# Reading an antibody interface with a bacterial TfoX domain

The target is a bacterial TfoX C-terminal domain-containing protein: MSASTIQPFPEREREALLGIDNVGPAMVGFVEMLGIHGMSDLARADAAILRMRINAHLGEPRLNTMGEDALKAMIATARTYLNDQG

The starting binder is an antibody Fv, numbered sequentially along each chain: VH: EVQLQQSGPELEKPGASVKISCMASGYTLPIDVSNWVKQSNGKSLEWIGNILVNIGLTRYNQKFKDKATLTVDKSSSTAYMQLKSLTSEDSAVYYCARTIKYYDSEGYMDYWGQGTSVTVSS VL: DIVMTQSPATLSVTPGDRVSLSCRASQSIYNALHWYQQKSHESPRLLIKYASESVIPSRFSGSGSGSDFTLSINSVEPEDVGVYYCQNRYILPRTFGSGTKLEIK

A model of the two together, with the target as the first chain:
């Protein structure tokens, strides 16, 4: 049986997310773990729902309000990124 | 060691524009965020915005959205800030401050340029 | 925007004194508080990140979380003269306190 392959964000998109002060590789990985690996999907997400899904997937309340605010920043960055692509 | 070199002092007339440069040397990392900071009266610090040097993505403090334009030349690791429609209130020292993050690490380092003085005369 | 309030505005001390500088955020920023030192004619220099993580081993230490933070200098030296700023790194815009000027009597 083959393990589920988590798809990463494209390099440029991942770089944009990592440019956020409170976002590191772990936070990006949590989002990828849910099958979200594109700015289009991320831009349409809700931070509270993402937090809930990440914590459920991990089986513990790993993300708190600080984590949810980081997710909000990631979503806002995704929207800016898509807007700049024009 | 990362070194940041900003362009030299500017003396300008009201209504003019100025473009300040900030070149990084020593090494280039995948995540290089050039932040810009205004220091007024030798003390007051205000964040203007930032730009991701490798991809050109910008964020602005809404206070400066109509004053400053941030751009980059990725090939020379140089970030630029243009200030337009200068008034005496734009007289200040302007800093670039690079946040350098490692692609696969949670850590980062902050480096500051030497500052660029802008004086707007009447 | 998150407002950062620093006190006192000026602190006059004698070498060897132990001093504390206060920074208060207008809302919780958890531990996302950085401290900078700016000596005369120099650019700001990062001393403490994330409230308590020293960038260089030194006489400076940081404490606090949420909305109340402290920078401590355990034995002030003449070279510590300058202005100390706290900065919100929790959400954009990054905002600075107005600074505490440290000077020697």
């Amino acid at each position: 049986m083959s393990a589920s392959t988590i798809q990463p964000f494209p390099e440029r998109e991942r770089e944009a997310l990592l440019g956020i002060d409170n976002v590191g590789p772990a936070m990006v990985g949590f989002v990828e773990m849910l099958g979200i690996h594109g700015m289009s999907d991320l831009a349409r997400a809700d931070a509270a729902i993402l937090r809930m899904r990440i914590n459920a997937h991990l089986g513990e309340p790993r993300l708190n309000t600080m984590g949810e605010d980081a997710l909000k920043a990631m979503i806002a960055t995704a929207r800016t990124y898509l807007n700049d692509q024009g | 060691e990362v070194q940041l070199q900003q362009s030299g002092p500017e003396l300008e007339k009201p209504g003019a524009s100025v473009k300040i440069s900030c070149m990084a040397s020593g090494y280039t990392l995948p995540i290089d965020v050039s932040n810009w900071v205004k220091q007024s009266n030798g003390k007051s610090l205000e964040w203007i915005g930032n730009i991701l040097v490798n991809i050109g993505l910008t964020r602005y403090n809404q206070k400066f959205k109509d004053k400053a334009t941030l751009t980059v030349d990725k090939s020379s690791s140089t970030a630029y800030m243009q200030l337009k429609s200068l008034t005496s209130e734009d007289s200040a020292v302007y800093y670039c401050a690079r946040t350098i993050k490692y692609y696969d690490s949670e850590g980062y380092m902050d480096y500051w340029g030497q500052g660029t003085s802008v004086t707007v005369s009447s | 925007d998150i407002v950062m309030t620093q006190s006192p505005a000026t602190l006059s001390v004698t070498p060897g004194d132990r001093v504390s500088l206060s920074c208060r955020a207008s809302q919780s920023i958890y531990n996302a508080l950085h401290w900078y030192q700016q000596k005369s004619h120099e650019s700001p220099r990062l001393l403490i990140k994330y409230a308590s993580e020293s960038v260089i081993p030194s006489r400076f230490s940081g404490s606090g979380s949420g909305s109340d933070f402290t920078l401590s200098i355990n034995s002030v030296e003449p070279e510590d003269v300058g202005v100390y700023y706290c900065q919100n790194r929790y959400i954009l815009p990054r905002t600075f306190g107005s600074g505490t000027k440290l000077e020697i009597k």

The site centers on the target's Ile20–Gly24 loop and the helical stretches on either side, Glu11–Gly19 and Pro25–Ala26. Helical residues around Met66 and Thr80 form its edges. Every structure and every effect on binding described here is a computed prediction, not a measurement. Each variant is compared with the parent, meaning the best design so far.

## CDR-H3 and its neighbors

The first variant combines heavy-chain D104N with light-chain Y30V/R89K. In the parent, Asp104 grazes target Arg14 and Pro25, Tyr30 rests on target Met66, and Arg89 forms a salt bridge with target Asp21. The combination is predicted to diminish binding sharply. Val30 still meets Met66 and Lys89 keeps the salt bridge, so the contacts do little to explain the drop.

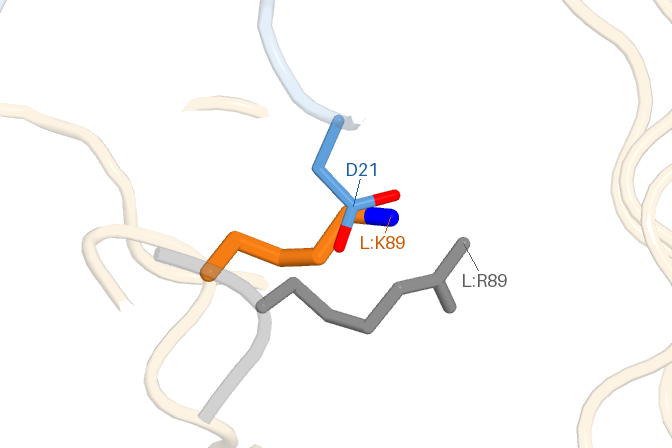
Light-chain R89K beside target Asp21, with the old side chain gray, the new one orange and target residues blue. Here and below, any dashes link polar atoms that lie close in one sampled model; the discussion ignores those that don't recur across predictions.

Next, heavy-chain I31T/E106Y joins light-chain Y50V. Ile31 packs against target Glu15 and Leu18, while Tyr50 brushes target Asp21 and Asn22. Glu106 lies over target Gly24 and Pro25 and hydrogen-bonds to the Ala26 backbone. This variant is expected to be a much weaker binder. Thr31 makes only glancing contact and the other two new residues make no lasting contact, so the cost may be shared.

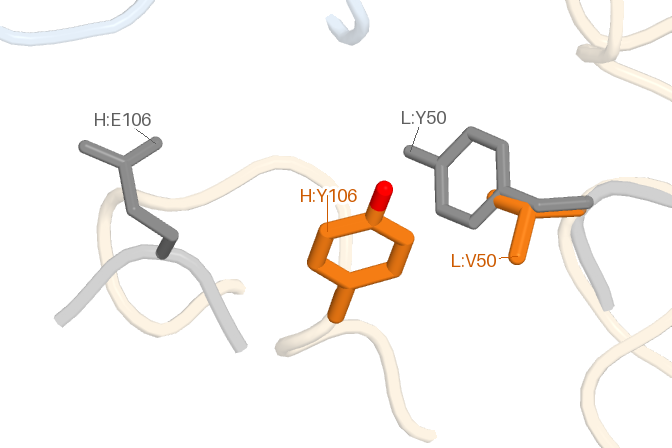
Heavy-chain E106Y and light-chain Y50V, with the old binder laid onto the new pose.

Heavy-chain Y103R replaces a ring that packs against target Arg14 and Leu18, at a position whose backbone hydrogen-bonds to Arg14. The swap is predicted to boost binding, and this variant becomes the parent. Arg103 keeps the backbone bond and forms salt bridges with target Glu11 and Glu15, while light-chain Tyr50 gains a hydrogen bond to target Asn22. The two glutamates sit one helical turn apart, which probably lets one long, positive side chain serve both.

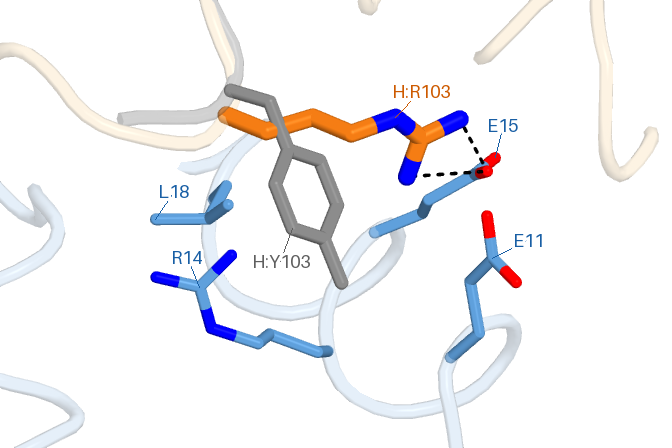
Heavy-chain Y103R with target Glu11, Arg14, Glu15 and Leu18.

Heavy-chain V33I/L52N/E106D alters the valine on target Gly19, the leucine on target Ala16 and Gly19, and the glutamate bonded to target Ala26. Together the swaps are predicted to be damaging. Ile33 stays on Gly19, but Asn52 and Asp106 only skim the surface, and heavy-chain Arg59 loses a hydrogen bond to the Gly19 backbone. A looser fit is plausible, though no single swap can be blamed.

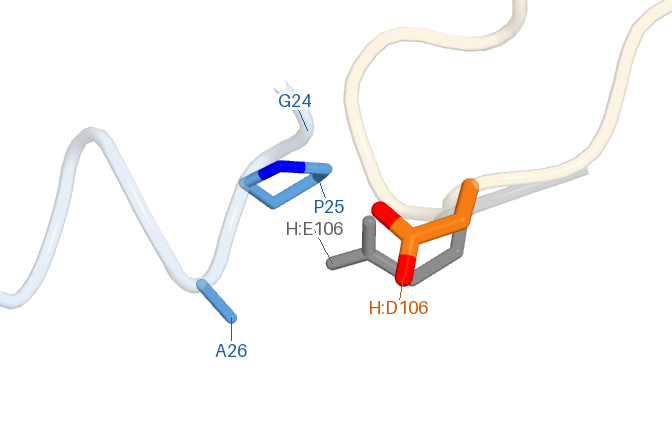
Heavy-chain E106D near target Gly24, Pro25 and Ala26.

Heavy-chain R59Q/E106H with light-chain Y50W changes three hydrogen-bonding residues, whose target partners are Gly19, Ala26 and Asn22, respectively. Predicted binding is greatly diminished. Trp50 packs against target Asp21 and Asn22, but Gln59 and His106 disengage. The added packing apparently cannot replace the lost bonds.

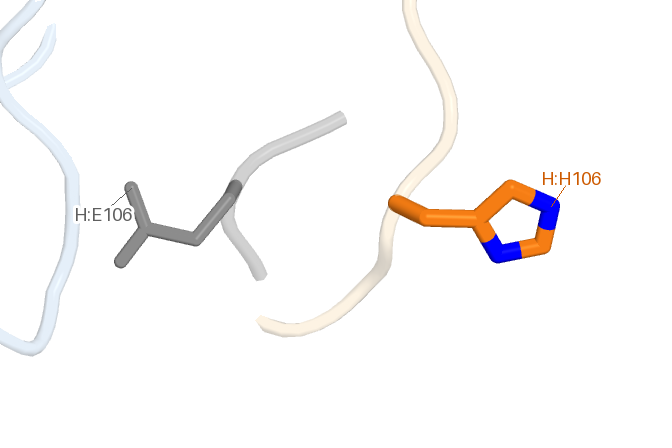
Heavy-chain E106H, with the old binder laid onto the new pose.

On its own, heavy-chain E106D shortens the acid that covers target Gly24 and Pro25 and bonds to Ala26. It is predicted to be tolerated, with no clear change, and the parent stays. Asp106 makes only faint contact with Gly24 and Pro25, suggesting that glutamate's full reach is dispensable.

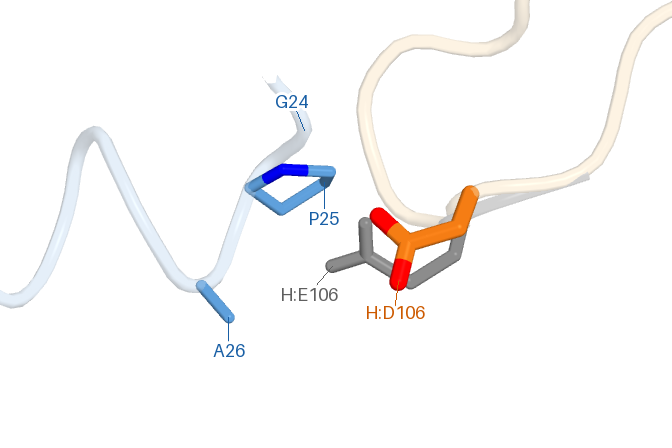
Heavy-chain E106D as a single swap, with target Gly24, Pro25 and Ala26.

Heavy-chain D32T/R103Y comes with light-chain A32Q. Asp32 has no stable partner, Arg103 bridges target Glu11 and Glu15, and Ala32 lies just within reach of target Asn22 and Met66. A far weaker binder is expected. The complex cannot be modelled reliably, so its contacts are unknown, although restoring tyrosine necessarily gives up the salt bridges at 103.

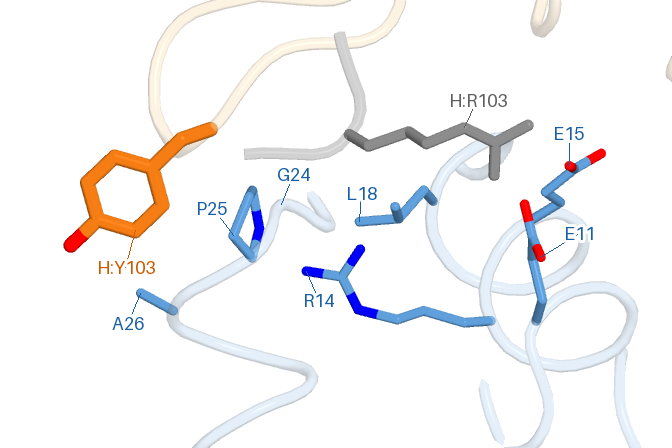
Heavy-chain R103Y laid onto the parent's pose, near target Glu11, Arg14, Glu15 and Leu18.

## Single positions around the interface

Heavy-chain L57Y enlarges a CDR-H2 residue that rests on target Thr80. The swap is predicted to be highly damaging. Tyr57 packs against target Tyr81 and Asp84 instead, which suggests that the ring cannot sit where leucine does.

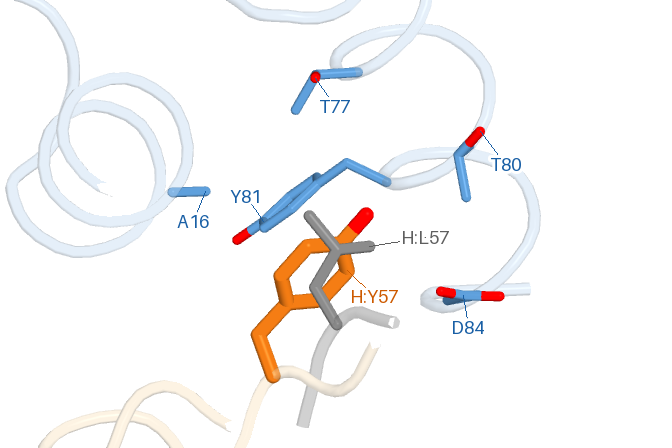
Heavy-chain L57Y with target Thr80, Tyr81 and Asp84.

Heavy-chain E106Y, now alone, puts a ring in place of the acid lying along target Gly24–Ala26. It is predicted to diminish binding severely. Tyr106 touches only Gly24, and heavy-chain Val33 and Arg103 lose contacts too. Backbone NH groups at the start of a helix often welcome a carboxylate, which could explain why aspartate substitutes here and tyrosine does not.

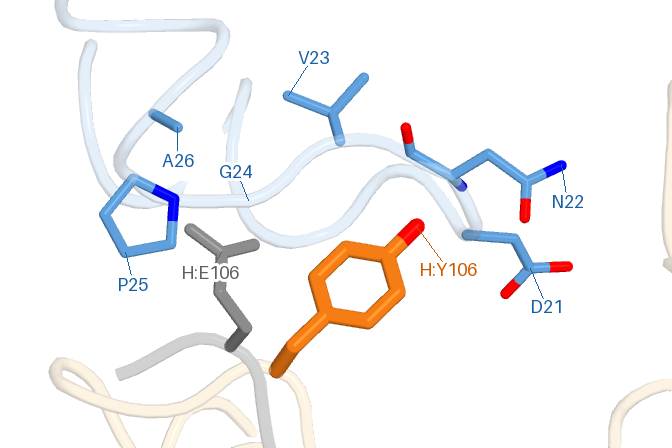
Heavy-chain E106Y beside the target stretch from Asp21 to Ala26.

Heavy-chain Ile55 packs against target Arg12 and Ala16, with its backbone hydrogen-bonded to Arg12. With I55Y, the antibody is expected to be a much weaker binder. Tyr55 still touches Arg12 and gains a hydrogen bond to target Glu15, but loses both the backbone bond and Ala16. The bulky ring probably keeps the loop from settling against the helix.

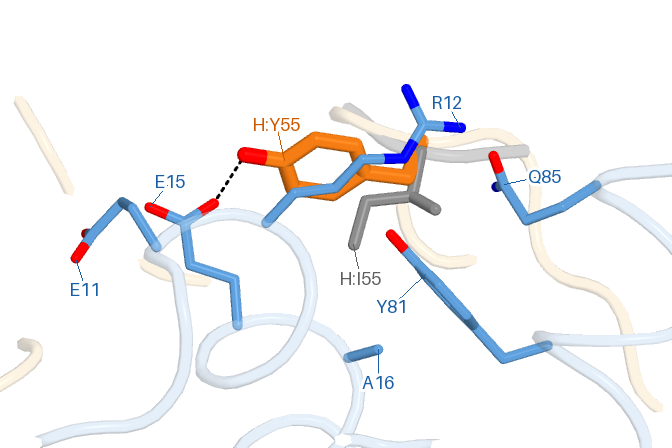
Heavy-chain I55Y with target Arg12, Glu15 and Ala16.

Light-chain I91E places a charge at a CDR-L3 position with no persistent target contact. The effect is predicted to be neutral, and the swap is not kept. Glu91 finds no partner either, consistent with a side chain outside the working interface.

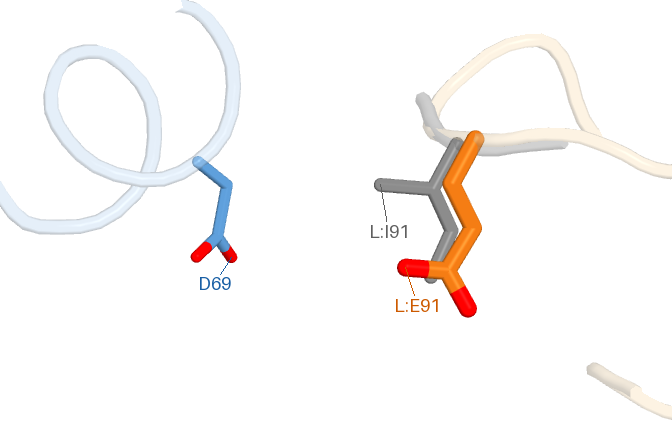
Light-chain I91E near target Asp69.

Heavy-chain R103F exchanges the arginine paired with target Glu11 and Glu15 for an uncharged ring. Weaker binding is predicted. Phe103 packs against both glutamates and target Arg14 and retains the backbone bond, but cannot form salt bridges. As with tyrosine, packing seems to be worth less here than positive charge.

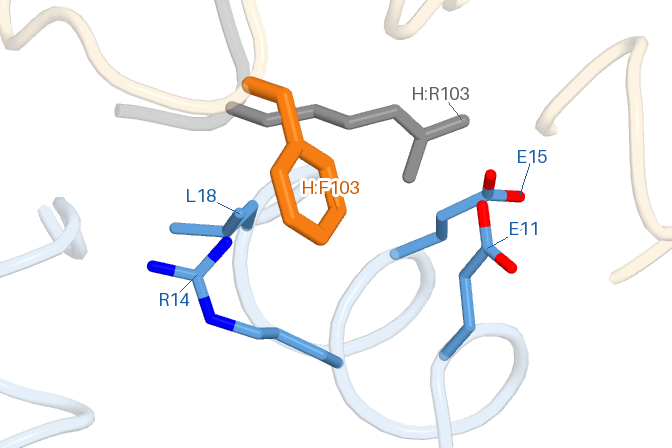
Heavy-chain R103F with target Glu11, Arg14, Glu15 and Leu18.

Heavy-chain L57V shortens the side chain resting on target Thr80. The predicted damage is large. Val57 merely grazes target Tyr81, and heavy-chain Arg59 loses its bond to target Gly19. With both a larger and a smaller residue faring badly, this spot appears to need leucine's size and shape.

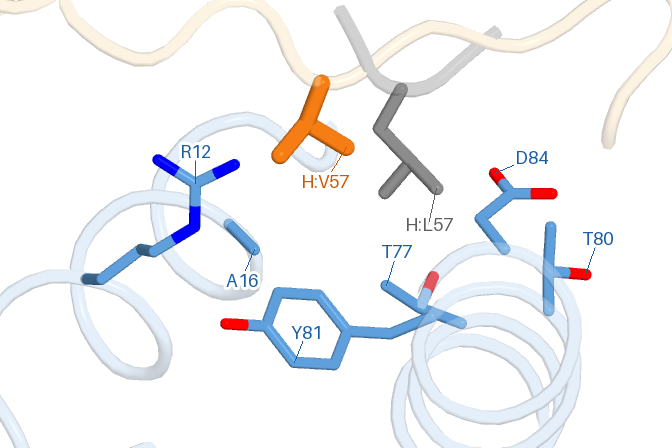
Heavy-chain L57V with target Thr77, Thr80 and Tyr81.

## The loops across the central site

Heavy-chain N54D/K101D/D104E changes two residues in light contact, Asn54 near target Arg12 and Glu15, and Asp104 near target Arg14 and Pro25. It also replaces Lys101, which hydrogen-bonds to the backbone of target Leu18, Ile20 and Val23. The set is predicted to diminish binding drastically, and no dependable pose emerges. Charge reversal at 101 is a likely contributor, since backbone carbonyls attract lysine and repel aspartate, but it is not tested alone.

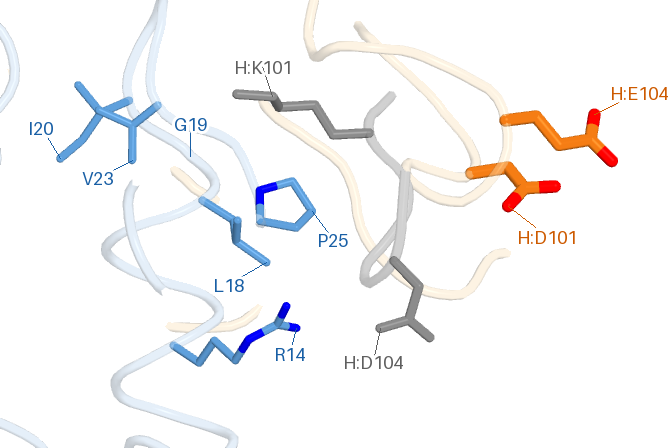
Heavy-chain K101D/D104E laid onto the parent's pose, near target Arg14, Leu18, Ile20, Val23 and Pro25.

Heavy-chain E106R is paired with light-chain N31D/R94Y. Glu106 bonds to target Ala26, Asn31 brushes target Met66, and Arg94 forms a salt bridge with target Asp21. This variant is expected to be a weaker binder. Arg106 and Asp31 have no steady partners, and Tyr94 only packs against Asp21. Losing two charged anchors may account for the decline.

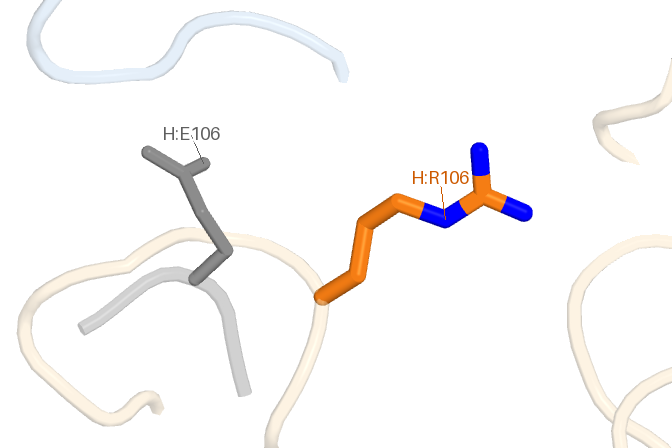
Heavy-chain E106R, with the old binder laid onto the new pose.

In heavy-chain L52Y/T58S/D104L, the outgoing leucine covers target Ala16 and Gly19, while the threonine and aspartate lightly touch target Thr80 and Arg14/Pro25, respectively. The swaps are predicted to be very damaging. Tyr52 keeps that packing and bonds to the Ala16 backbone, but the pose shifts and heavy-chain Val33, Arg59 and Arg103 all lose contacts. One possibility is that the ring wedges the partners out of register.

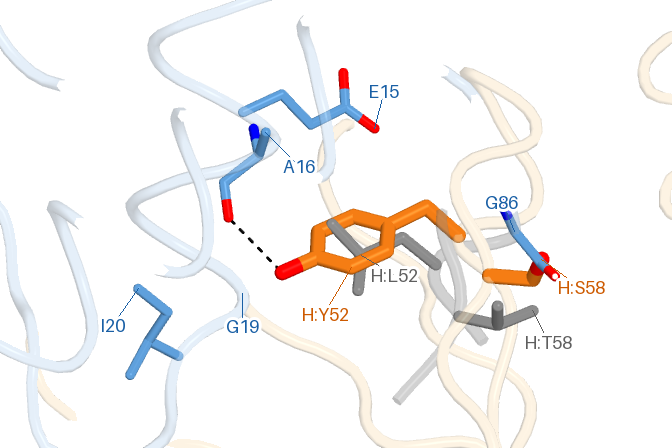
Heavy-chain L52Y/T58S with target Glu15, Ala16 and Gly19.

Heavy-chain R59M/R103V/S105V replaces the arginine bonded to target Gly19, the arginine bridging target Glu11 and Glu15, and a serine grazing target Pro25. Predicted binding falls steeply. The antibody shifts, and none of the new residues holds a contact, probably because nonpolar side chains cannot reproduce the arginines' bonds.

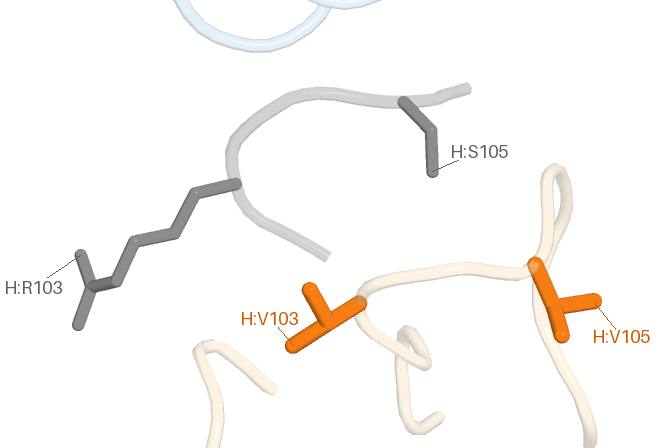
Heavy-chain R103V/S105V, with the old binder laid onto the new pose.

Heavy-chain L52N/I55V/E106D changes the leucine on target Ala16 and Gly19, the isoleucine on target Arg12 and Ala16, and the glutamate at target Ala26. The combination is predicted to be advantageous and becomes the parent. Asn52 hydrogen-bonds to the target Glu15 backbone, Val55 keeps isoleucine's contacts and adds Glu15, and Asp106 bonds to the Ala26 backbone. Heavy-chain Arg59 switches from target Gly19 to Thr77.

The smaller residues may let CDR-H2 sit closer to the helix. L52N/E106D is predicted to diminish binding alongside V33I, so context matters, but neither L52N nor I55V is tested alone.

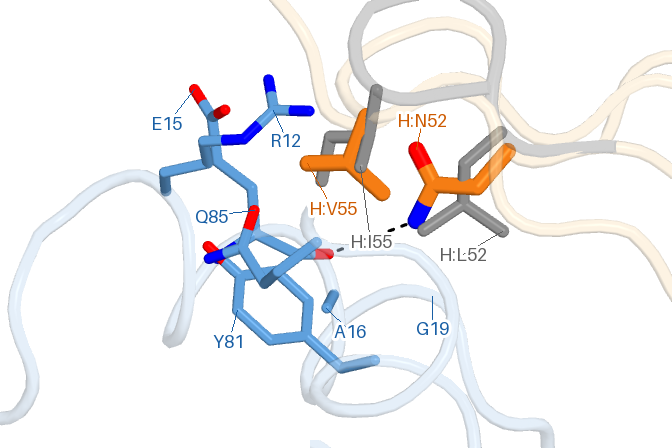
Heavy-chain L52N/I55V with target Arg12, Glu15, Ala16 and Gly19.

## What the target asks of a binder

The best design carries heavy-chain L52N/I55V/Y103R/E106D and is expected to be a much stronger binder than the start: VH: EVQLQQSGPELEKPGASVKISCMASGYTLPIDVSNWVKQSNGKSLEWIGNINVNVGLTRYNQKFKDKATLTVDKSSSTAYMQLKSLTSEDSAVYYCARTIKYRDSDGYMDYWGQGTSVTVSS VL: DIVMTQSPATLSVTPGDRVSLSCRASQSIYNALHWYQQKSHESPRLLIKYASESVIPSRFSGSGSGSDFTLSINSVEPEDVGVYYCQNRYILPRTFGSGTKLEIK

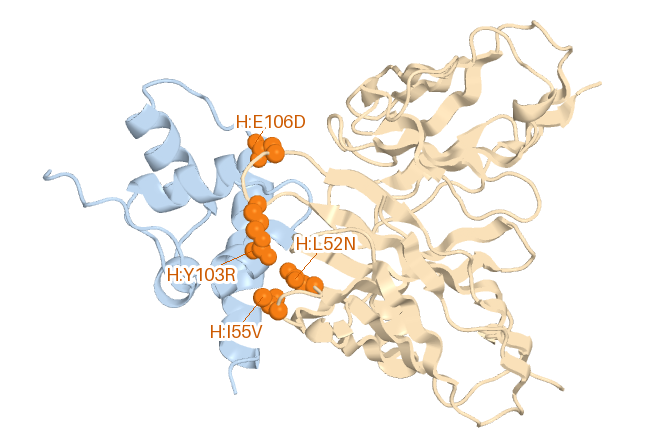
The final complex, with the target pale blue, the binder pale orange and side chains that differ from the start as orange spheres.

The predictions favor matching the target's charges. Heavy-chain Arg103 against target Glu11 and Glu15 is the best-supported gain. The design also retains heavy-chain Lys101 against the backbone of the target's central loop and light-chain Arg89 and Arg94 against target Asp21, although swaps at these positions come only in combinations. Heavy-chain 106 favors an acid, either aspartate or glutamate, near target Ala26.

In heavy-chain CDR-H2, the predictions favor a compact aliphatic residue at 55, with Val55 and Asn52 working well together, and leucine at 57 against target Thr80 and Tyr81. Heavy-chain Ile31 and Val33 pack on the target helix around Leu18, while light-chain Tyr30, Tyr50 and Tyr90 cover target Asn22, Met66 and Asp69.

They disfavor tyrosine at heavy-chain 55, 57 or 106, valine at 57, and uncharged residues at 103. A new contact is unlikely to help if making it displaces the bonds that already seat the antibody.